# Fitting a nanobody to a PqqD family protein

How does a binder grip a surface that mixes acidic side chains, exposed backbone and oily patches? Polar groups need partners to replace the water they lose, while hydrophobic groups need a close fit. This site, on an HPr-rel-A system PqqD family protein from Gammaproteobacteria, poses both problems. All structures and binding changes here are computational predictions, not observations.

Target sequence: MDDSERLPRRAVLARLAISESGFVFDPTTGHSFIVNETGLVVLRRLQAGSPMRDLIVTLQDDYDAAPAELERDVLEFVGSLRKLVDAQ

Starting nanobody: QVQLVESGGGLVRPGGSLRLSCAASGSTSGIVLMGWYRQAPGKQRELVARITRTGTTDYADSVKGRFTISRDNAKNAVYLQMNSLKPEDTAVYYCNANDIRNMFELYWGQGTQVTVSS

Predicted complex (target, then binder):
């Protein structure tokens, strides 16, 4: 499966203003939201262009969960993120 | 839903010790990161210590060498051993948890007061 079909585009991720506290602002949609510290780690890795497989390996080091479970959880997060950042 | 309950706060003299406990209940299978934050009057809430499921820790510089965070994954509990307490450590201490299945959710306890005073 091509990561570009399952992940937000780099340009969409790059426009987000992300604080160290987890506050996120999307200037295109005008939406703001908060992510927890785990979500911040994921979001920053995605902004940096990390492919899914590298992100999962990184999360496994700290979170002791099966790769398939981590991938499902990341894709759930990304799906919700897309709803927040989609332009009308 | 995750509920967090802190305990172990109190009044202690400078140089004393306290041990804080936090128990998580509810849908806890996705909790991957737990930690302690504190907020003194008139200040912003700040990180004290955090610990991952595999035991990797991170501490604020102001508490390194004095505080130790630990975690019991079977009990879904996190602990903060606070030694060599100073008046500057006086604050409400909050437990925090991160659920990888709900990365938009912030789970905080109600807080427990720690007062370090002569």
């Amino acid at each position: 499966m091509d990561d570009s079909e399952r992940l937000p585009r780099r340009a969409v991720l790059a426009r987000l203003a992300i604080s160290e506290s987890g506050f996120v602002f999307d200037p295109t949609t005008g939406h703001s939201f908060i992510v927890n510290e785990t979500g911040l780690v994921v979001l920053r890795r995605l902004q940096a262009g990390s492919p899914m497989r590298d992100l999962i390996v990184t999360l496994q080091d700290d979170y002791d969960a099966a790769p398939a479970e981590l991938e499902r959880d990341v894709l759930e997060f990304v799906g919700s993120l897309r709803k927040l950042v989609d332009a009308q | 839903q995750v509920q967090l309950v802190e305990s172990g706060g109190g009044l202690v003299r400078p140089g004393g010790s306290l041990r804080l406990s936090c128990a998580a209940s509810g849908s806890t299978s996705g909790i991957v990161l737990m930690g302690w934050y504190r907020q003194a009057p008139g200040k912003q809430r700040e990180l004290v210590a955090r610990i991952t499921r595999t035991g990797t820790t991170d501490y604020a510089d102001s508490v390194k060498g004095r505080f130790t965070i630990s975690r019991d994954n079977a009990k879904n509990a996190v602990y903060l051993q606070m030694n060599s307490l100073k008046p500057e450590d006086t604050a409400v201490y909050y437990c925090n948890a991160n659920d990888i299945r709900n990365m938009f959710e912030l789970y905080w306890g109600q807080g427990t007061q720690v007062t370090v005073s002569s």

Numbering is sequential along each chain rather than by an antibody scheme. Substitutions are always in the binder, and each variant is built on and compared with the best design so far.

## p.Thr52Arg and p.Asp99Gly

Thr52, in CDR2, rests on target Asp62 and hydrogen-bonds to its backbone, while Asp99, in CDR3, grazes target Asn36. What do arginine and glycine do here?

The pair is predicted to be highly damaging and yields no reliable pose. Arginine may fit poorly despite its complementary charge, or glycine may loosen CDR3.

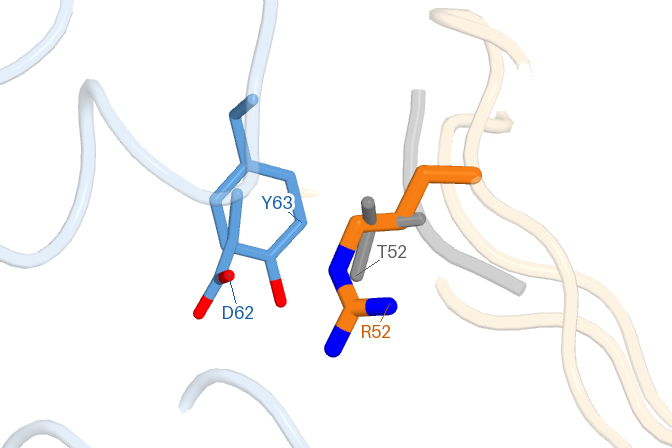
p.Thr52Arg near target Asp62 and Tyr63, with the old side chain gray, the new one orange and target residues blue. Throughout, dashed lines are the polar contacts of just the one model drawn; the text goes by what most predictions agree on, which may be fewer bonds.

## p.Asp99Arg and p.Leu106Glu

Asp99 only brushes target Asn36, and Leu106, also in CDR3, lies against target Ile34. How does changing the charge at both positions fare?

The variant scores far below the starting design, with its placement uncertain. Glutamate may be a poor neighbor for isoleucine, though arginine could also be responsible.

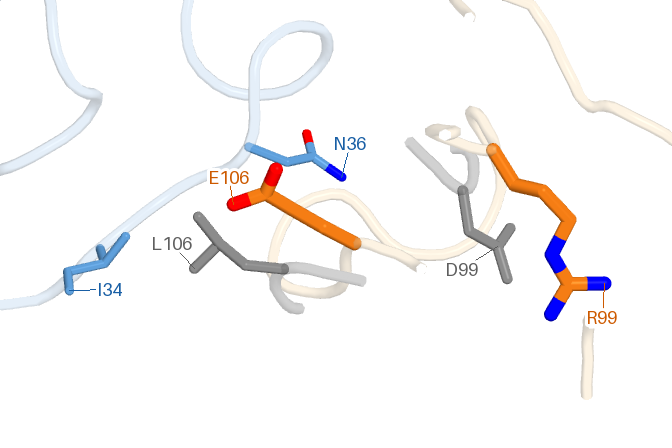
p.Leu106Glu and p.Asp99Arg with target Ile34 and Asn36.

## p.Asn98Tyr

Asn98, in CDR3, nestles against target Asn36, Glu37 and Thr38, hydrogen-bonding to the backbone of the last two and to the Thr38 side chain. What follows from an aromatic ring here?

It is expected to reduce affinity sharply, and no dependable complex emerges. Tyrosine probably cannot reproduce the compact amide's bonding geometry.

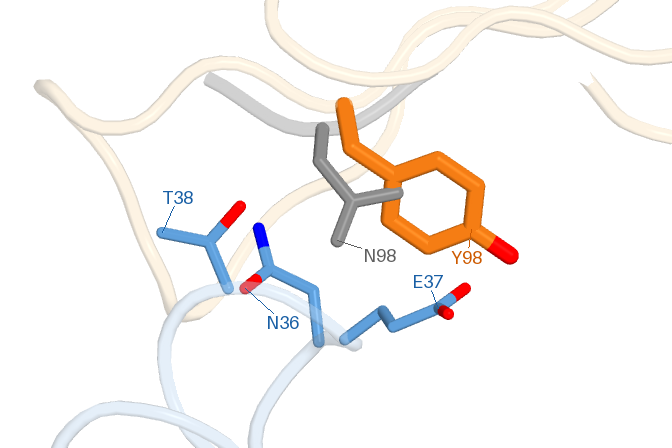
p.Asn98Tyr with target Asn36, Glu37 and Thr38.

## p.Val32Ile and p.Arg50Tyr

Val32, in CDR1, touches target Thr38 and Tyr63, and Arg50, in CDR2, forms a salt bridge with target Glu37. How do isoleucine and tyrosine compare?

Together they are predicted to be strongly deleterious, leaving the binding mode unresolved. Losing the charge pair is a plausible cause, but its effect is not isolated.

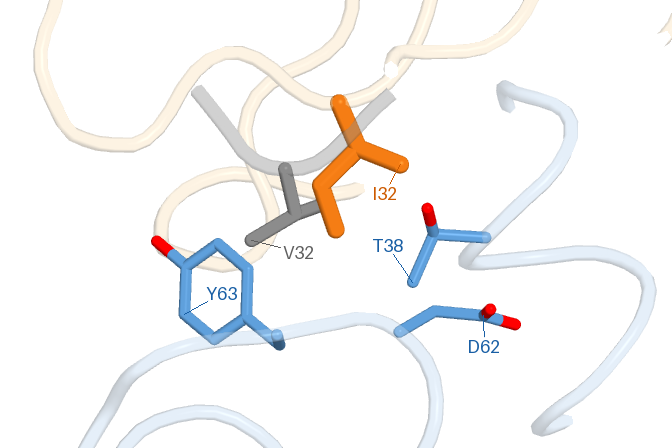
p.Val32Ile with target Thr38, Asp62 and Tyr63.

## p.Val32Tyr and p.Phe104Tyr

Val32 meets target Thr38 and Tyr63, while Phe104, in CDR3, sits among target Phe33, Val35, Phe77, Ser80 and Leu84. What happens with tyrosine at both?

The combination is predicted to be very harmful and cannot be placed reliably. A hydroxyl may be costly in that largely hydrophobic pocket, or position 32 may lack room for a ring.

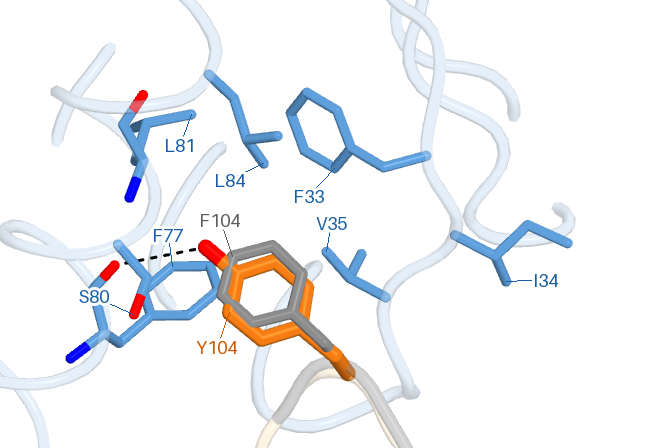
p.Phe104Tyr among target Phe33, Ile34, Val35, Phe77, Ser80, Leu81 and Leu84.

## p.Ile100Leu and p.Met103Asn

In CDR3, Ile100 contacts target Tyr63 and Asp73. Met103 pairs its backbone with that of target Asn36 and lies against target Thr38, Gly39, Val42 and Phe77. What do an isomer and an amide bring?

The variant scores far below the starting design and has no trustworthy pose. Asparagine is the larger chemical change, but this pair cannot separate the effects.

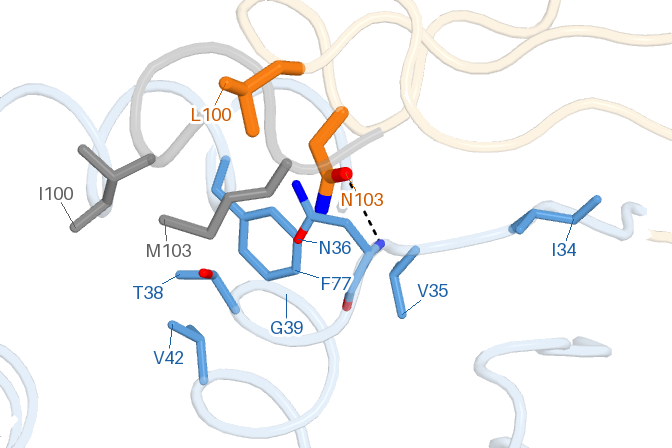
p.Met103Asn and p.Ile100Leu with target Ile34, Val35, Asn36, Thr38, Gly39, Val42 and Phe77.

## p.Leu33Ile and p.Arg101Tyr

Leu33, in CDR1, leans on target Glu37, and Arg101, in CDR3, just reaches target Asp73. What comes of shifting a branch and removing a charge?

A large loss of affinity is expected, with no convincing arrangement of the complex. These modest contacts do not readily explain it.

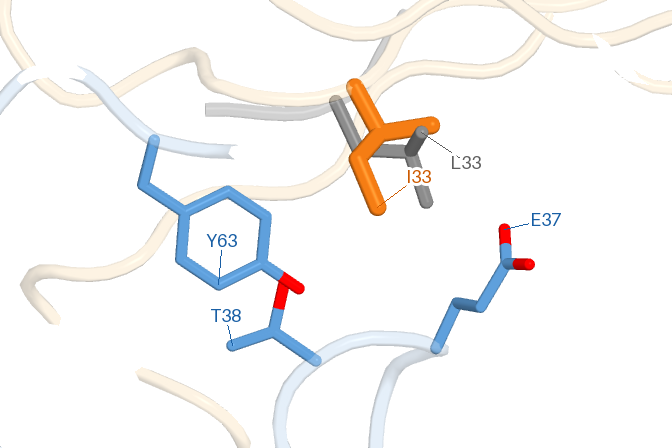
p.Leu33Ile with target Glu37, Thr38 and Tyr63.

## p.Leu33Tyr and p.Asp99Tyr

Leu33 adjoins target Glu37, and Asp99 skims target Asn36. How does the site respond to two added rings?

They are predicted to be severely damaging, and docking is uncertain. Either might crowd this stretch of the target. The starting design remains the best design so far.

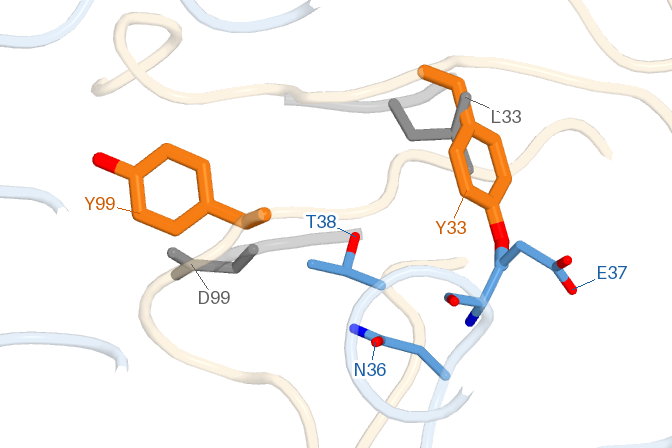
p.Leu33Tyr and p.Asp99Tyr with target Asn36, Glu37 and Thr38.

## p.Thr52Glu

Thr52 sits against target Asp62 and bonds to its backbone. What does glutamate do in its place?

This substitution is predicted to be very harmful, giving no credible pose. Since the arginine variant also fares poorly, length or loss of the hydroxyl may matter, besides repulsion from Asp62.

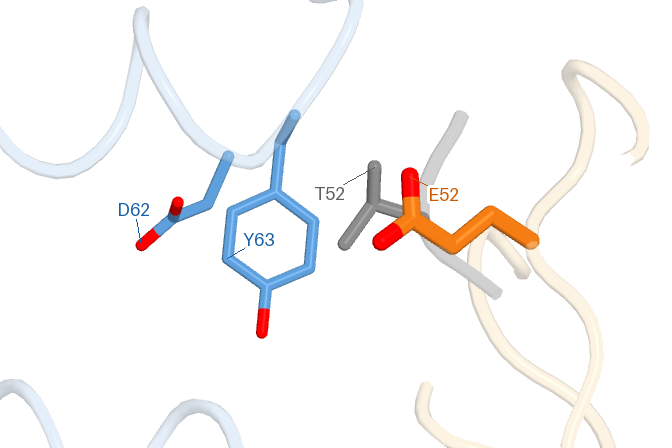
p.Thr52Glu with target Asp62 and Tyr63.

## p.Ile100Met and p.Glu105Ala

Ile100 touches target Tyr63 and Asp73, while Glu105, in CDR3, hydrogen-bonds to target Asn36 through its own backbone. How do methionine and alanine fare?

The pair is expected to enhance affinity and becomes the best design so far. Met100 keeps the old contacts and also reaches target Leu70, and Ala105 retains the backbone bond. Binder Arg50 now packs against target Glu37 and binder Asp99 gains a backbone bond to target Asn36, while binder Asn98 loses its bond to the target Thr38 side chain. Longer hydrophobic reach, less negative charge near an acidic target, or both may account for the gain.

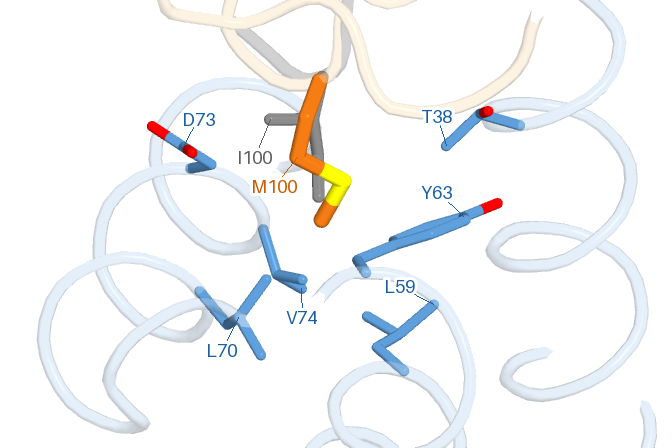
p.Ile100Met with target Thr38, Leu59, Tyr63, Leu70, Asp73 and Val74.

## p.Leu106Gln

Leu106 now rests on target Ile34 and Asn36. What changes with a neutral polar side chain?

The variant scores below the best design so far and is set aside. Gln106 keeps both contacts and adds a hydrogen bond to the target Val35 backbone, and binder Met103 now touches target Asp73. The new bond may not repay the cost of stripping water from an amide, consistent with the poor showing of the Glu106 variant.

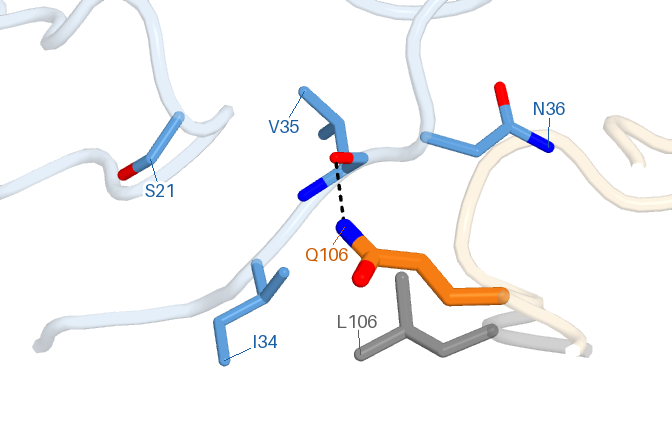
p.Leu106Gln with target Ser21, Ile34, Val35 and Asn36.

## p.Val32Ile and p.Thr52Asp

Val32 contacts target Tyr63, and Thr52 still touches target Asp62 and bonds to its backbone. What do an extra carbon and a short acid do?

They are predicted to be strongly deleterious, with no secure pose. Aspartate may repel Asp62 and, like the other replacements at 52, lacks threonine's hydroxyl. A contribution from Ile32 remains possible.

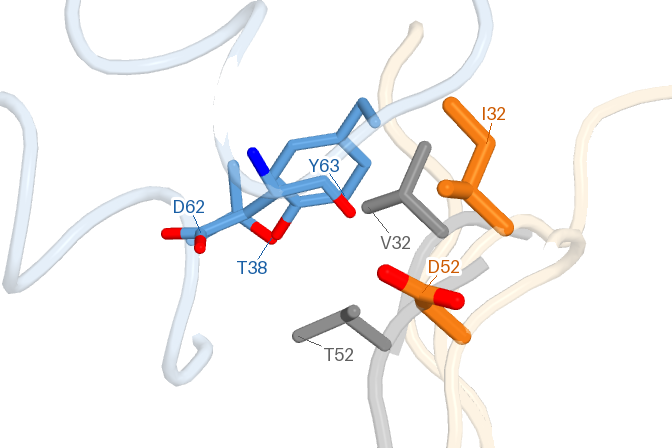
p.Val32Ile and p.Thr52Asp with target Thr38, Asp62 and Tyr63.

## p.Met103Asn

Met103 now lies against target Thr38, Gly39, Val42, Val74 and Phe77, its backbone paired with target Asn36. How does asparagine behave on its own?

It is expected to reduce affinity greatly, and the binder cannot be positioned with confidence. A short amide probably leaves this hydrophobic hollow unfilled, which could also explain the earlier result without implicating Leu100.

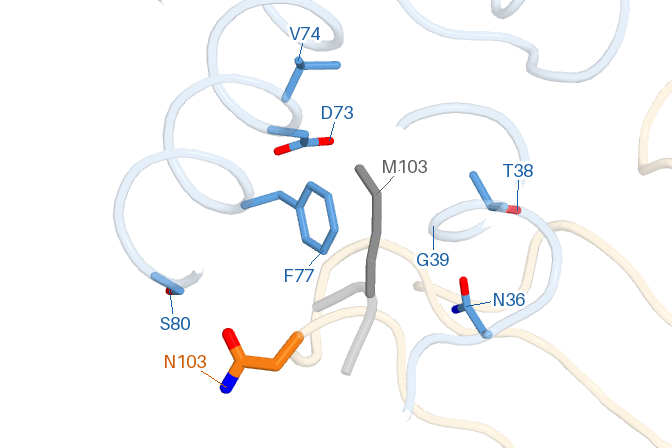
p.Met103Asn with target Asn36, Thr38, Gly39, Asp73, Val74, Phe77 and Ser80.

## p.Asn98Lys

Asn98 touches target Asn36 and Glu37 and bonds to the backbone of target Glu37 and Thr38. What does a positive charge do here?

Lysine is predicted to be highly damaging, and no reliable complex results. As with tyrosine, the amide's fit to the backbone is probably lost, and the nearby acid apparently cannot compensate.

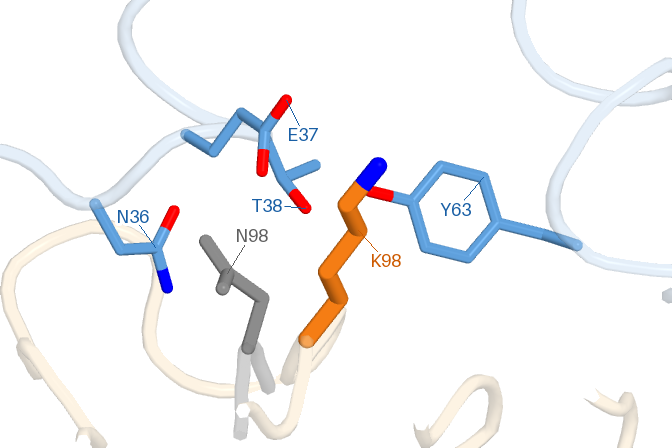
p.Asn98Lys with target Asn36, Glu37, Thr38 and Tyr63.

## p.Asn102Ser and p.Phe104Leu

The backbone of Asn102, in CDR3, bonds to target Asn36, and Phe104 occupies the pocket of target Phe33, Val35, Phe77, Ser80 and Leu84. How do smaller side chains compare?

This variant scores far below the best design so far, its pose unsettled. Leucine may underfill the pocket, or serine may alter the loop's shape.

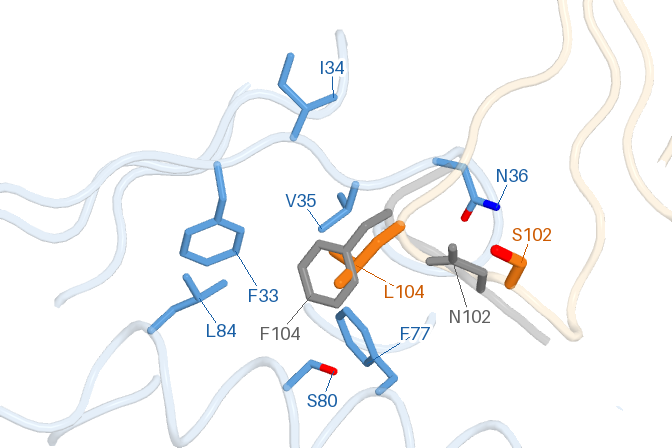
p.Phe104Leu and p.Asn102Ser with target Phe33, Ile34, Val35, Asn36, Phe77, Ser80 and Leu84.

## p.Ala105Gly

Ala105 bonds to target Asn36 through its backbone. What follows from removing its methyl group?

The substitution is predicted to be harmful and is not kept. Gly105 makes the same bond, so contacts do not explain the loss. Glycine may leave CDR3 too flexible.

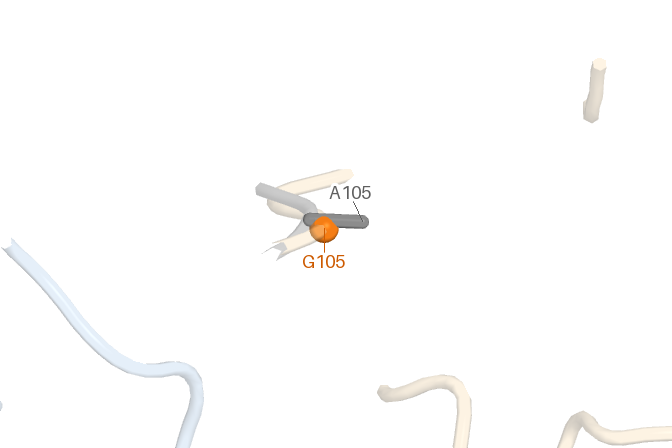
p.Ala105Gly, with no target residue close enough to be drawn.

## p.Thr54Gly

Thr54, in CDR2, touches target Asp62 and Asp64, hydrogen-bonds to the backbone of target Asp61 and Asp62, and pairs its own backbone with that of Asp62. What follows from removing its side chain?

Glycine is predicted to be beneficial and is carried forward. Gly54 keeps only the backbone pairing. Binder Thr52 gains contact with target Tyr63, binder Arg53 trades its backbone pairing with target Asp62 for a bond to the target Asp64 backbone, and binder Asp99 loses its bond to target Asn36. Glycine may let CDR2 settle more comfortably against the acidic stretch.

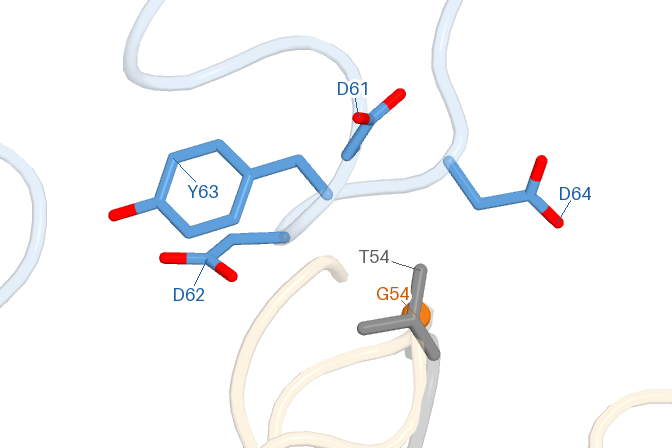
p.Thr54Gly with target Asp61, Asp62, Tyr63 and Asp64.

## What this target wants from a binder

The best design overall carries p.Thr54Gly, p.Ile100Met and p.Glu105Ala. It scores far above the start, although its predicted interface is only moderately confident.

Final nanobody: QVQLVESGGGLVRPGGSLRLSCAASGSTSGIVLMGWYRQAPGKQRELVARITRGGTTDYADSVKGRFTISRDNAKNAVYLQMNSLKPEDTAVYYCNANDMRNMFALYWGQGTQVTVSS

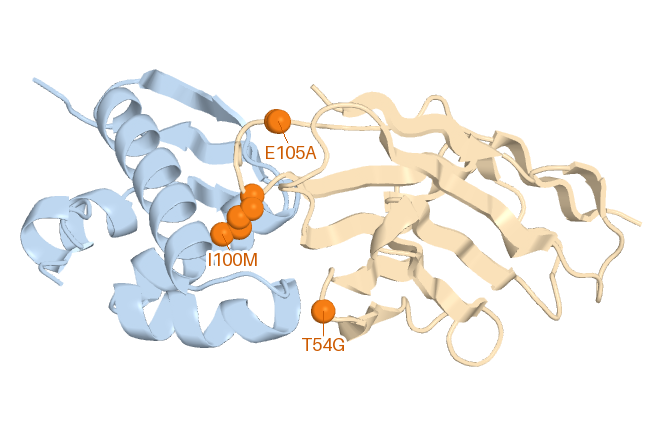
The final complex, with the target pale blue, the binder pale orange and side chains that differ from the start as orange spheres.

The predictions favor hydrophobic CDR3 side chains: Met103 against target Val42, Val74 and Phe77, Met100 reaching target Leu70, and Leu106 on target Ile34. Binder Phe104 fills the pocket around target Phe33 and Leu84, though its replacements appear only in pairs.

They also favor compact polar residues facing target backbone, namely Asn98 at target Glu37 and Thr38, and Thr52 at target Asp62. Binder Arg50 and framework Tyr37 partner target Glu37, while the backbone of binder residues 102, 103 and 105 holds target Asn36. Glycine suits binder position 54, but alanine is preferred to it at 105.

In the binder, the predictions argue against charge at 52, long or bulky side chains at 98, and polar ones at 103 or 106. An added hydrogen bond or a nearby opposite charge does not by itself ensure better predicted binding.